# Reading mutations in a minibinder against RimP

The target is ribosome maturation factor RimP from the Bacteroidota/Chlorobiota group: MSPSFLYMIDKNKIDKLVNDTLKESSLFVVELKVDSQNNISVIIDGDEGVSIDKCVEVSRLIEGSLDREEEDFELSVSSYGIDKPILLHRQYKKYIEKAIELSLDDNSIKRGILHSFDDVNLFLKEELVKKKGPKSKSKKMIVGDTIEIPFEKIKLAKGVIVF

The starting design is a helical minibinder of 91 residues: SLVRETRRILRKLKEAIKSQRFLKAAMNDMREFIWFNVDDPEILAEYLKYQRKITSYLKRGTRRGRRKAEKVEKKMVEFLERLEKLLEELE

The predicted pose of the binder on its target:
């Protein structure tokens, strides 16, 4: 138990620490917050998703770099869920060959299997509209031609989790 | 193997339930595994039902909410144990 000088945690210091920790790995920060009570919240994602083992590892590395005798803090490290909209360009990688839904700037909806993407465009194997009859147990999206969609036209993107 | 990985993630999830540490991360890990590797929308939908209920009950921060979450946690584990057996039979 330390003698009490209150040390406010600098968000920039934590941001640098976490980014240095994840440097050259398949993991990256989606969201980092530090509040006035030194509650630190880090949400990470990965090119192939994020395991609990990696969340624990990242949590331990951050905690080990902070001096508890100088700072009183609470740390939370969690993964960005596939149930939330895609926020970062890098997040699209984990959705390659998975079903996604795009809301475009003209208010249209496109669904399909993510084939690939580059810095400018997303390439989607577009879902065919007609599904097999009612109560079909078909688990797989039926897709047709690959279409090109500029990222600038995409208002919102998410995984198709519940079909 | 899908069976070995299912066992590993389920073990971690059971530990997280007992300790109540990293529970969100453990549930997300199982969700991502099912989505990427099992690739069955009905199995994923059932799992998500449990995850959403547990998250909702725990957010309440009450003793009653904790008791309700515990009941759903048990059902979730039972469901995942059945999934593990199903995967074993397919191998």
């Amino acid at each position: 138990m330390s003698p009490s000088f209150l040390y406010m945690i600098d968000k920039n210091k934590i941001d640098k620490l976490v980014n240095d920790t994840l440097k050259e790995s398949s993991l990256f920060v989606v969201e980092l917050k530090v509040d006035s009570q030194n509650n630190i919240s880090v949400i990470i994602d990965g090119d192939e998703g994020v395991s609990i083992d990696k969340c624990v590892e990242v949590s331990r590395l951050i905690e080990g770099s902070l001096d508890r005798e100088e700072e009183d803090f609470e740390l939370s490290v969690s993964s960005y869920g596939i149930d939330k909209p895609i926020l970062l360009h890098r997040q699209y990688k984990k959705y390659i060959e998975k079903a996604i839904e795009l809301s475009l700037d003209d208010n249209s909806i496109k669904r399909g299997i993510l084939h690939s993407f580059d810095d400018v465009n997303l390439f989607l194997k577009e879902e065919l509209v007609k599904k097999k009859g009612p109560k079909s147990k078909s688990k797989k999206m039926i897709v047709g031609d690959t279409i090109e969609i500029p990222f600038e036209k995409i208002k919102l993107a998410k995984g198709v989790i519940v079909f | 193997s899908l069976v070995r990985e299912t066992r590993r993630i389920l073990r971690k999830l059971k530990e997280a339930i007992k300790s109540q540490r990293f529970l969100k991360a453990a549930m997300n890990d199982m969700r991502e595994f099912i989505w990427f590797n099992v690739d069955d929308p009905e199995i994923l939908a059932e799992y998500l039902k449990y995850q959403r209920k547990i998250t909702s009950y725990l957010k309440r921060g009450t003793r009653r909410g904790r008791r309700k979450a515990e009941k759903v946690e048990k059902k979730m584990v039972e469901f995942l144990e059945r999934l593990e057996k199903l995967l074993e039979e397919l191998e």

The site on RimP mixes nonpolar side chains, including Ile52, Ile82, Ile161 and Phe163, with charged ones such as Asp53, Asp83 and Lys94. At the start, the binder's first helix forms salt bridges with Asp53, its second lies across Ile52 and Ile82, and its third meets Ile161 and Phe163.

All structures and outcomes here come from computation, and none has been checked by experiment. Each variant is compared with the parent sequence, meaning the best design up to that point. Mutations are always in the binder.

## 1. A25D

What happens when A25D puts an acidic side chain in the second helix?

Prediction: Binding is essentially unchanged in the model, and the parent sequence stays. Both Ala25 and Asp25 only graze the target's Ile52, so in this pose the position seems to have little to gain or lose.

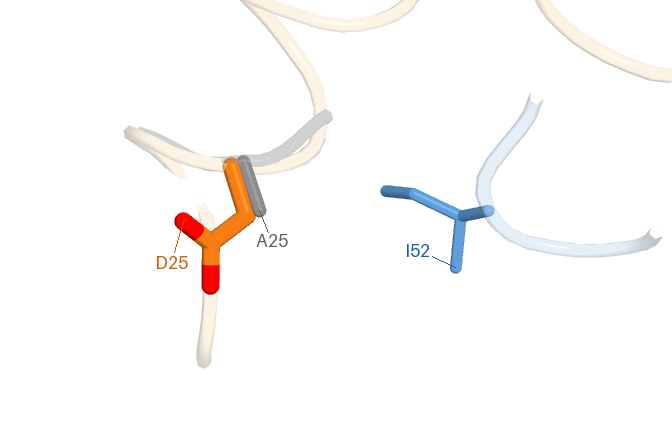
A25D beside target Ile52, with the old side chain in gray, the new one in orange and target residues in blue. Dashes in these pictures mark polar contacts in a single prediction; the discussion ignores those that don't recur across predictions.

## 2. P41W

How does the binder respond to P41W, which exchanges a proline early in the third helix for tryptophan?

Prediction: Computed binding is greatly improved, and this variant becomes the parent sequence. Pro41 rests against the target's Phe163. Trp41 instead lies along Lys137 and Lys139 in a target loop, hydrogen bonds to the backbone of Ser136, and pairs its own backbone with that of Lys137.

The backbones of binder Ile34, Trp35 and Val38 also gain hydrogen bonds to target Lys139, while binder Glu32 loses one to the backbone of target Ile82. A broad indole ring suits the hydrocarbon stems of lysines, and it plausibly helps settle the whole loop against the binder.

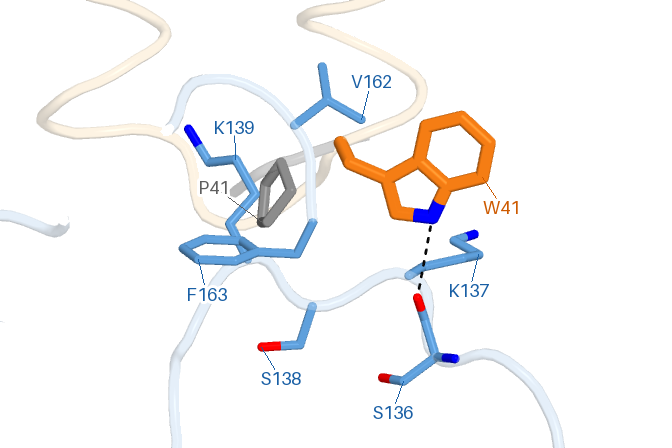
P41W with target residues Ser136 to Lys139, Val162 and Phe163.

## 3. F22N

What does F22N do by placing a small amide in the loop before the second helix?

Prediction: It sharply reduces predicted binding. Phe22 covers the target's Ile52, Val56 and Ser59, whereas the Asn22 variant cannot be placed reliably on RimP. Asparagine is probably too small and polar for this largely hydrophobic helix face, and Phe22 stays.

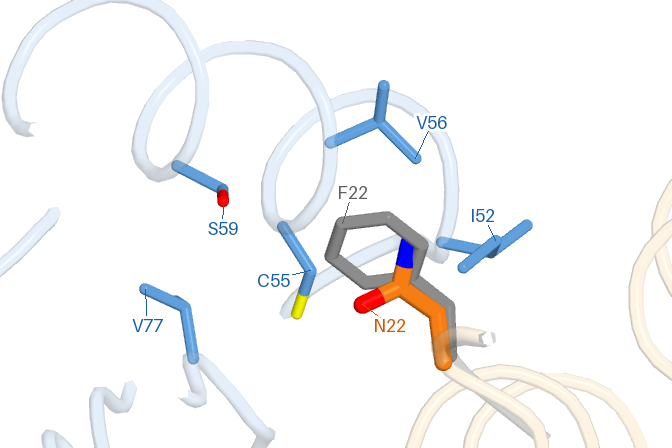
F22N overlaid on the parent's pose, near target Ile52, Cys55, Val56 and Ser59.

## 4. R8N

How does R8N, a neutral replacement in the first helix, fare?

Prediction: Modelled binding is much reduced, so the mutation is dropped. Arg8 forms a salt bridge with the target's Asp53, and with Asn8 no dependable pose emerges. Asparagine has neither the charge nor the reach of arginine, and either loss could matter.

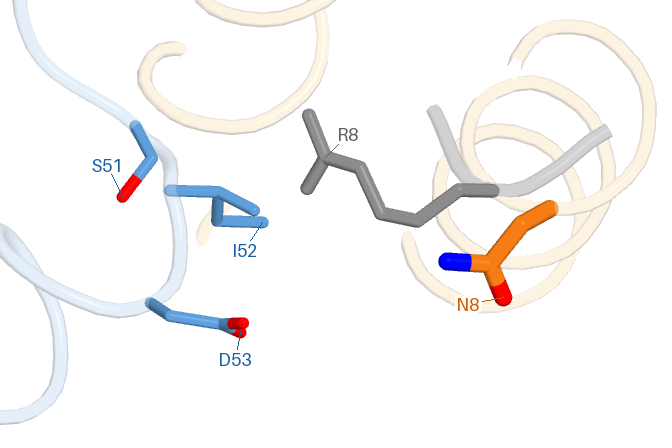
R8N with target Ser51, Ile52 and Asp53.

## 5. F36P

What follows from F36P, near the end of the second helix?

Prediction: A large reduction in predicted binding follows, and Phe36 is kept. Its ring leans on the target's Lys98, while the proline variant's placement is uncertain. Proline removes the ring and also lacks the backbone NH used in helical hydrogen bonding, so it may disturb neighboring Trp35 as well.

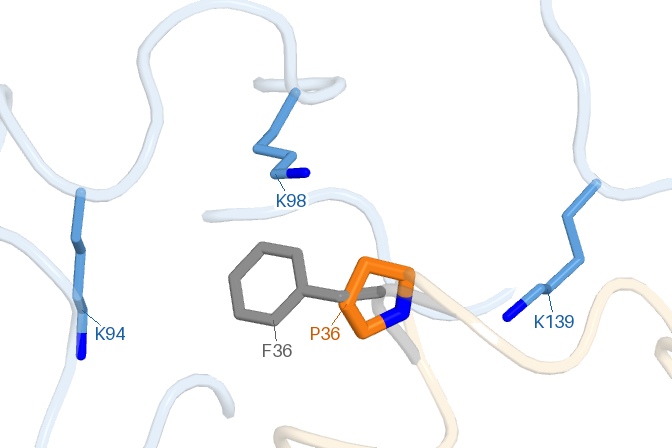
F36P overlaid on the parent's pose, with target Lys94, Lys98 and Lys139.

## 6. A25E

What is the effect of A25E, which brings glutamate into the second helix?

Prediction: Expected binding is strongly reduced, and alanine remains. In the current parent sequence, Ala25 sits against the target's Cys55, and the glutamate variant has no trustworthy pose. Aspartate is tolerated in the starting design, so charge alone is an incomplete explanation. The longer side chain, or a closer fit here since P41W, may cause crowding.

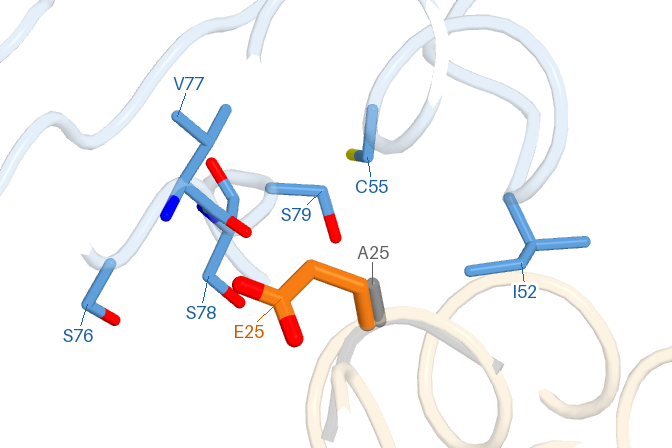
A25E overlaid on the parent's pose, near target Ile52, Cys55 and Ser76 to Ser79.

## 7. A26M

One position along, how does the longer nonpolar side chain of A26M perform?

Prediction: This variant shows greatly reduced binding in the model and is set aside. Ala26 makes only glancing contact with the target's Ile52, and the Met26 complex cannot be modelled with confidence. Methionine may lack room, although so light a contact does not establish the cause.

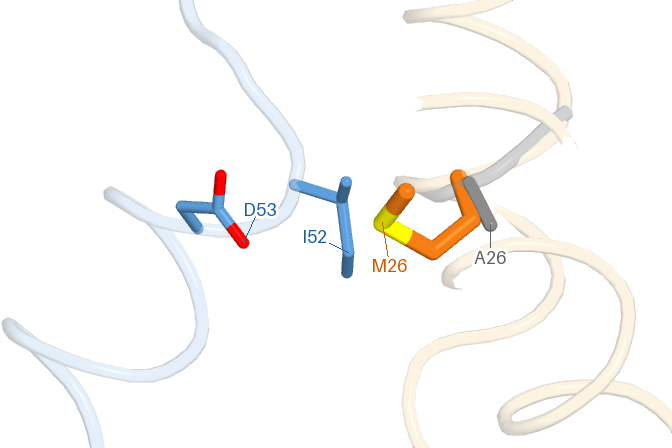
A26M overlaid on the parent's pose, beside target Ile52 and Asp53.

## 8. E32F

What if E32F trades an acid in the second helix for an aromatic ring?

Prediction: Computed binding is reduced by a wide margin, and the parent sequence stands. Glu32 touches the target's Ile82 and forms a salt bridge with its Lys94. The Phe32 variant finds no convincing arrangement, perhaps because a rigid, bulky ring fits poorly in these partly polar surroundings.

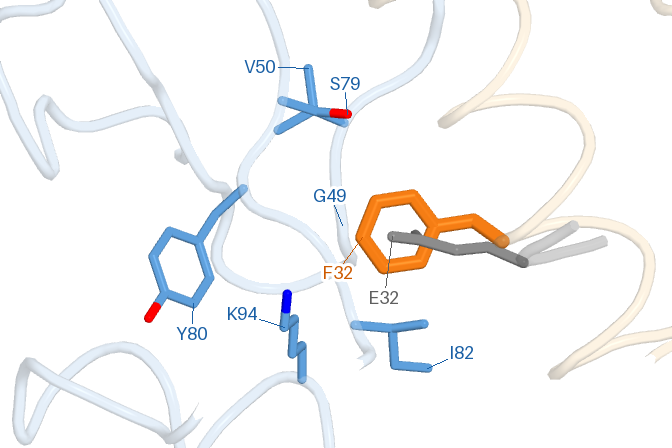
E32F among target Gly49, Val50, Tyr80, Ile82 and Lys94.

## 9. D39G

What comes of D39G, which removes a side chain from the loop between the second and third helices?

Prediction: Binding is predicted to be severely reduced, so Asp39 stays. It hydrogen bonds to the target's Ser138 and the backbone of Lys139, and nestles against Ser138 and Lys140. With glycine the pose becomes unreliable, likely because side-chain contacts vanish and the binder loop grows more flexible.

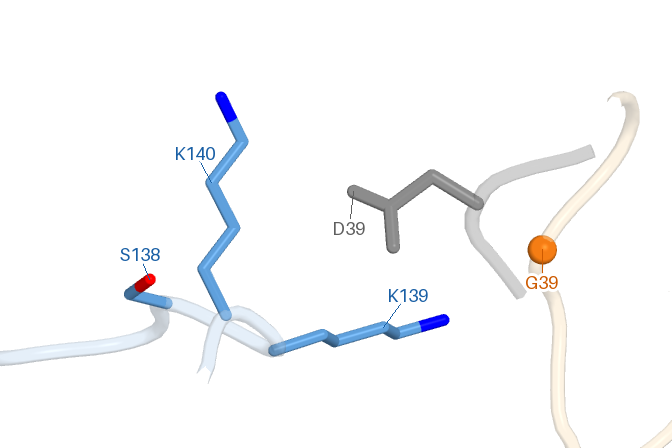
D39G with target Ser138, Lys139 and Lys140.

## 10. R8K

How does R8K, one positive residue for another, affect the design?

Prediction: Modelled binding is greatly reduced, and arginine is retained. Lysine could in principle reproduce the salt bridge from Arg8 to the target's Asp53, yet the variant has no credible pose. Together with R8N, this suggests that the position depends on arginine's reach or its forked guanidinium group, beyond charge alone.

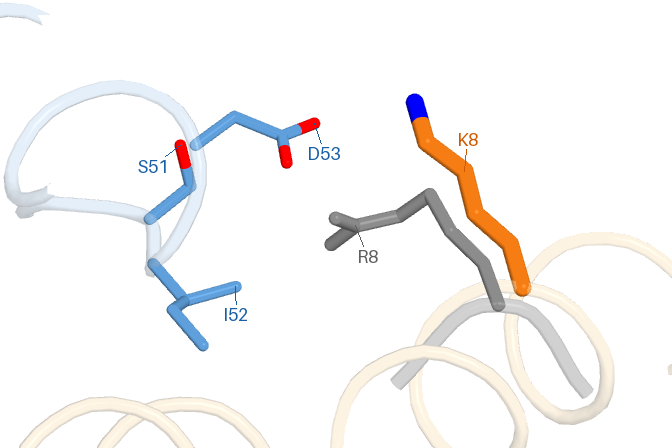
R8K with target Ser51, Ile52 and Asp53.

## 11. D40Y

What does D40Y do in the loop leading into the third helix?

Prediction: It reduces expected binding heavily and is not kept. Asp40 lies against the target's Lys137, while the tyrosine variant's position is unresolved. A small acid may suit the nearby positive charge or help start the helix, but the contacts do not settle the reason.

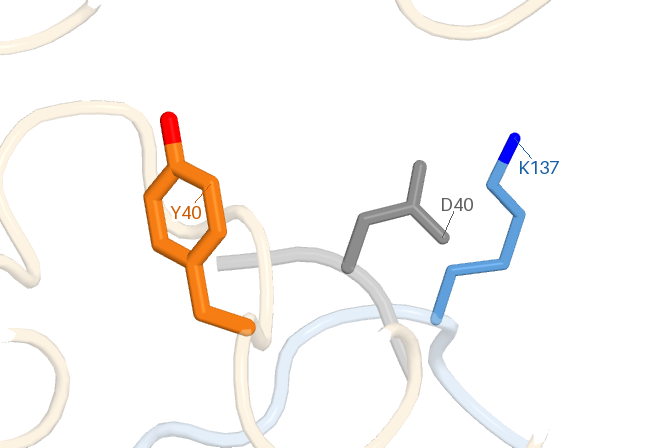
D40Y overlaid on the parent's pose, next to target Lys137.

## 12. E32Q

What happens when E32Q turns the glutamate into its neutral amide?

Prediction: Computed binding is much improved, making this the new parent sequence. Gln32 keeps the contact with target Ile82 but gives up the salt bridge to Lys94. Meanwhile, binder Arg31 gains packing against target Asp83, and binder Phe36 against target Tyr95.

That salt bridge is evidently dispensable. Set beside E32F, the result suggests that this position prefers a polar side chain of glutamate's size without its charge, which can be costly to bury.

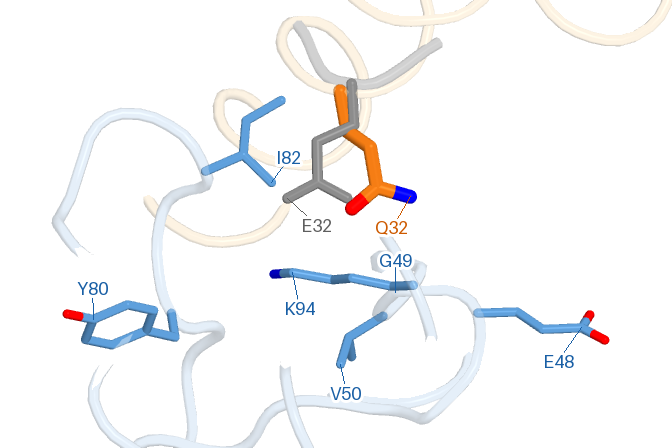
E32Q among target Glu48, Gly49, Val50, Ile82 and Lys94.

## 13. E42D

How does E42D, which shortens an acid in the third helix by one carbon, turn out?

Prediction: The model shows a steep reduction in binding, and Glu42 stays. Neither side chain holds a consistent contact with RimP in this comparison, and the losses appear nearby. Binder Asp39 loses its hydrogen bond to the backbone of target Lys139. Binder Trp41 loses both its bond to the target's Ser136 backbone and its packing against Lys137. Aspartate favors helices less than glutamate does, so it may shift the segment that holds the target loop.

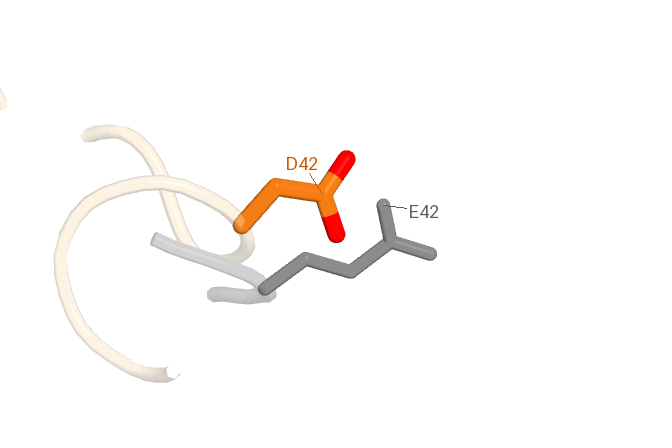
E42D, with no target residue near enough to be drawn.

## 14. R31L

What results from R31L, a nonpolar replacement for an arginine in the second helix?

Prediction: Modelled binding is improved, and the mutation is carried forward. Arg31 touches the target's Asp83 and forms a salt bridge with it. Leu31 gives up the charge pair but contacts both Asp83 and Ile82, and the added hydrophobic cover may account for the gain.

Its neighbors adjust too. Binder Gln32 gains a hydrogen bond to the backbone of target Val50, Trp35 shifts its packing from target Val160 and Ile161 to Tyr95 and Lys98, and Phe36 leaves target Tyr95.

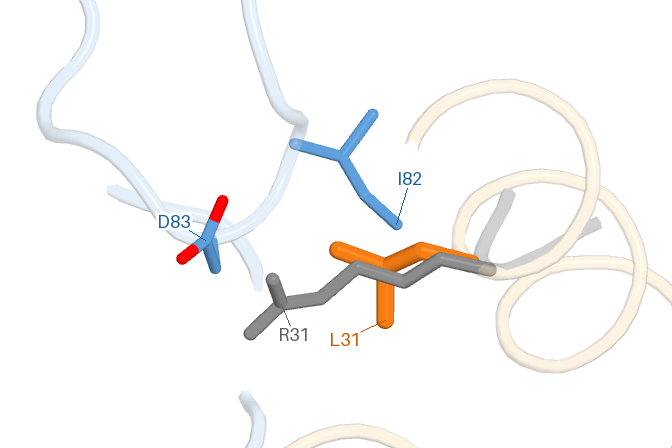
R31L with target Ile82 and Asp83.

## 15. K12Y

What does K12Y change by putting tyrosine in the first helix?

Prediction: Expected binding is about the same, so the parent sequence is retained. Lys12 rests on the target's Ile52 and forms a salt bridge with Asp53. Tyr12 touches both and hydrogen bonds to Asp53, apparently an even exchange.

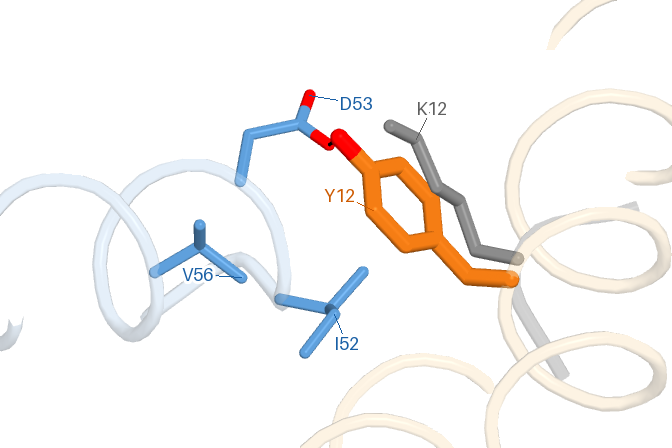
K12Y with target Ile52, Asp53 and Val56.

## What RimP wants from a binder

The best design combines R31L/E32Q/P41W, and its predicted binding is greatly improved over the start, with a confidently modelled interface.

Its sequence is: SLVRETRRILRKLKEAIKSQRFLKAAMNDMLQFIWFNVDDWEILAEYLKYQRKITSYLKRGTRRGRRKAEKVEKKMVEFLERLEKLLEELE

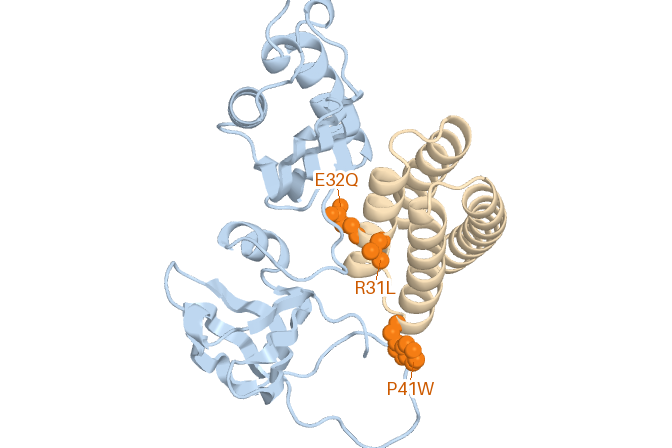
The final complex, with RimP in pale blue, the binder in pale orange and the R31L/E32Q/P41W side chains as orange spheres.

Along the target helix bearing Ile52 and Asp53, the predictions favor binder Arg8 for the salt bridge, Phe22 for hydrophobic cover, and small alanines at 25 and 26. Position 12 accepts lysine or tyrosine. Around target Ile82, they favor neutral side chains, nonpolar Leu31 and polar Gln32, over the original charged ones, with Phe36 against target Lys98. Binder Asn28, Asp29, Trp35, Leu44, Leu48 and Arg52 also line the interface, though no variant tests them.

At the target loop from Ser136 to Lys140, the predictions favor a large aromatic Trp41 supported by Asp39, Asp40 and Glu42, the last of which pairs with target Lys137 in the final model. They argue against longer side chains at 25 and 26, aromatic rings at 32 and 40, a small polar residue at 22, proline at 36 and glycine at 39. Even the charge-preserving swaps R8K and E42D are disfavored, so length and shape appear to matter at these positions.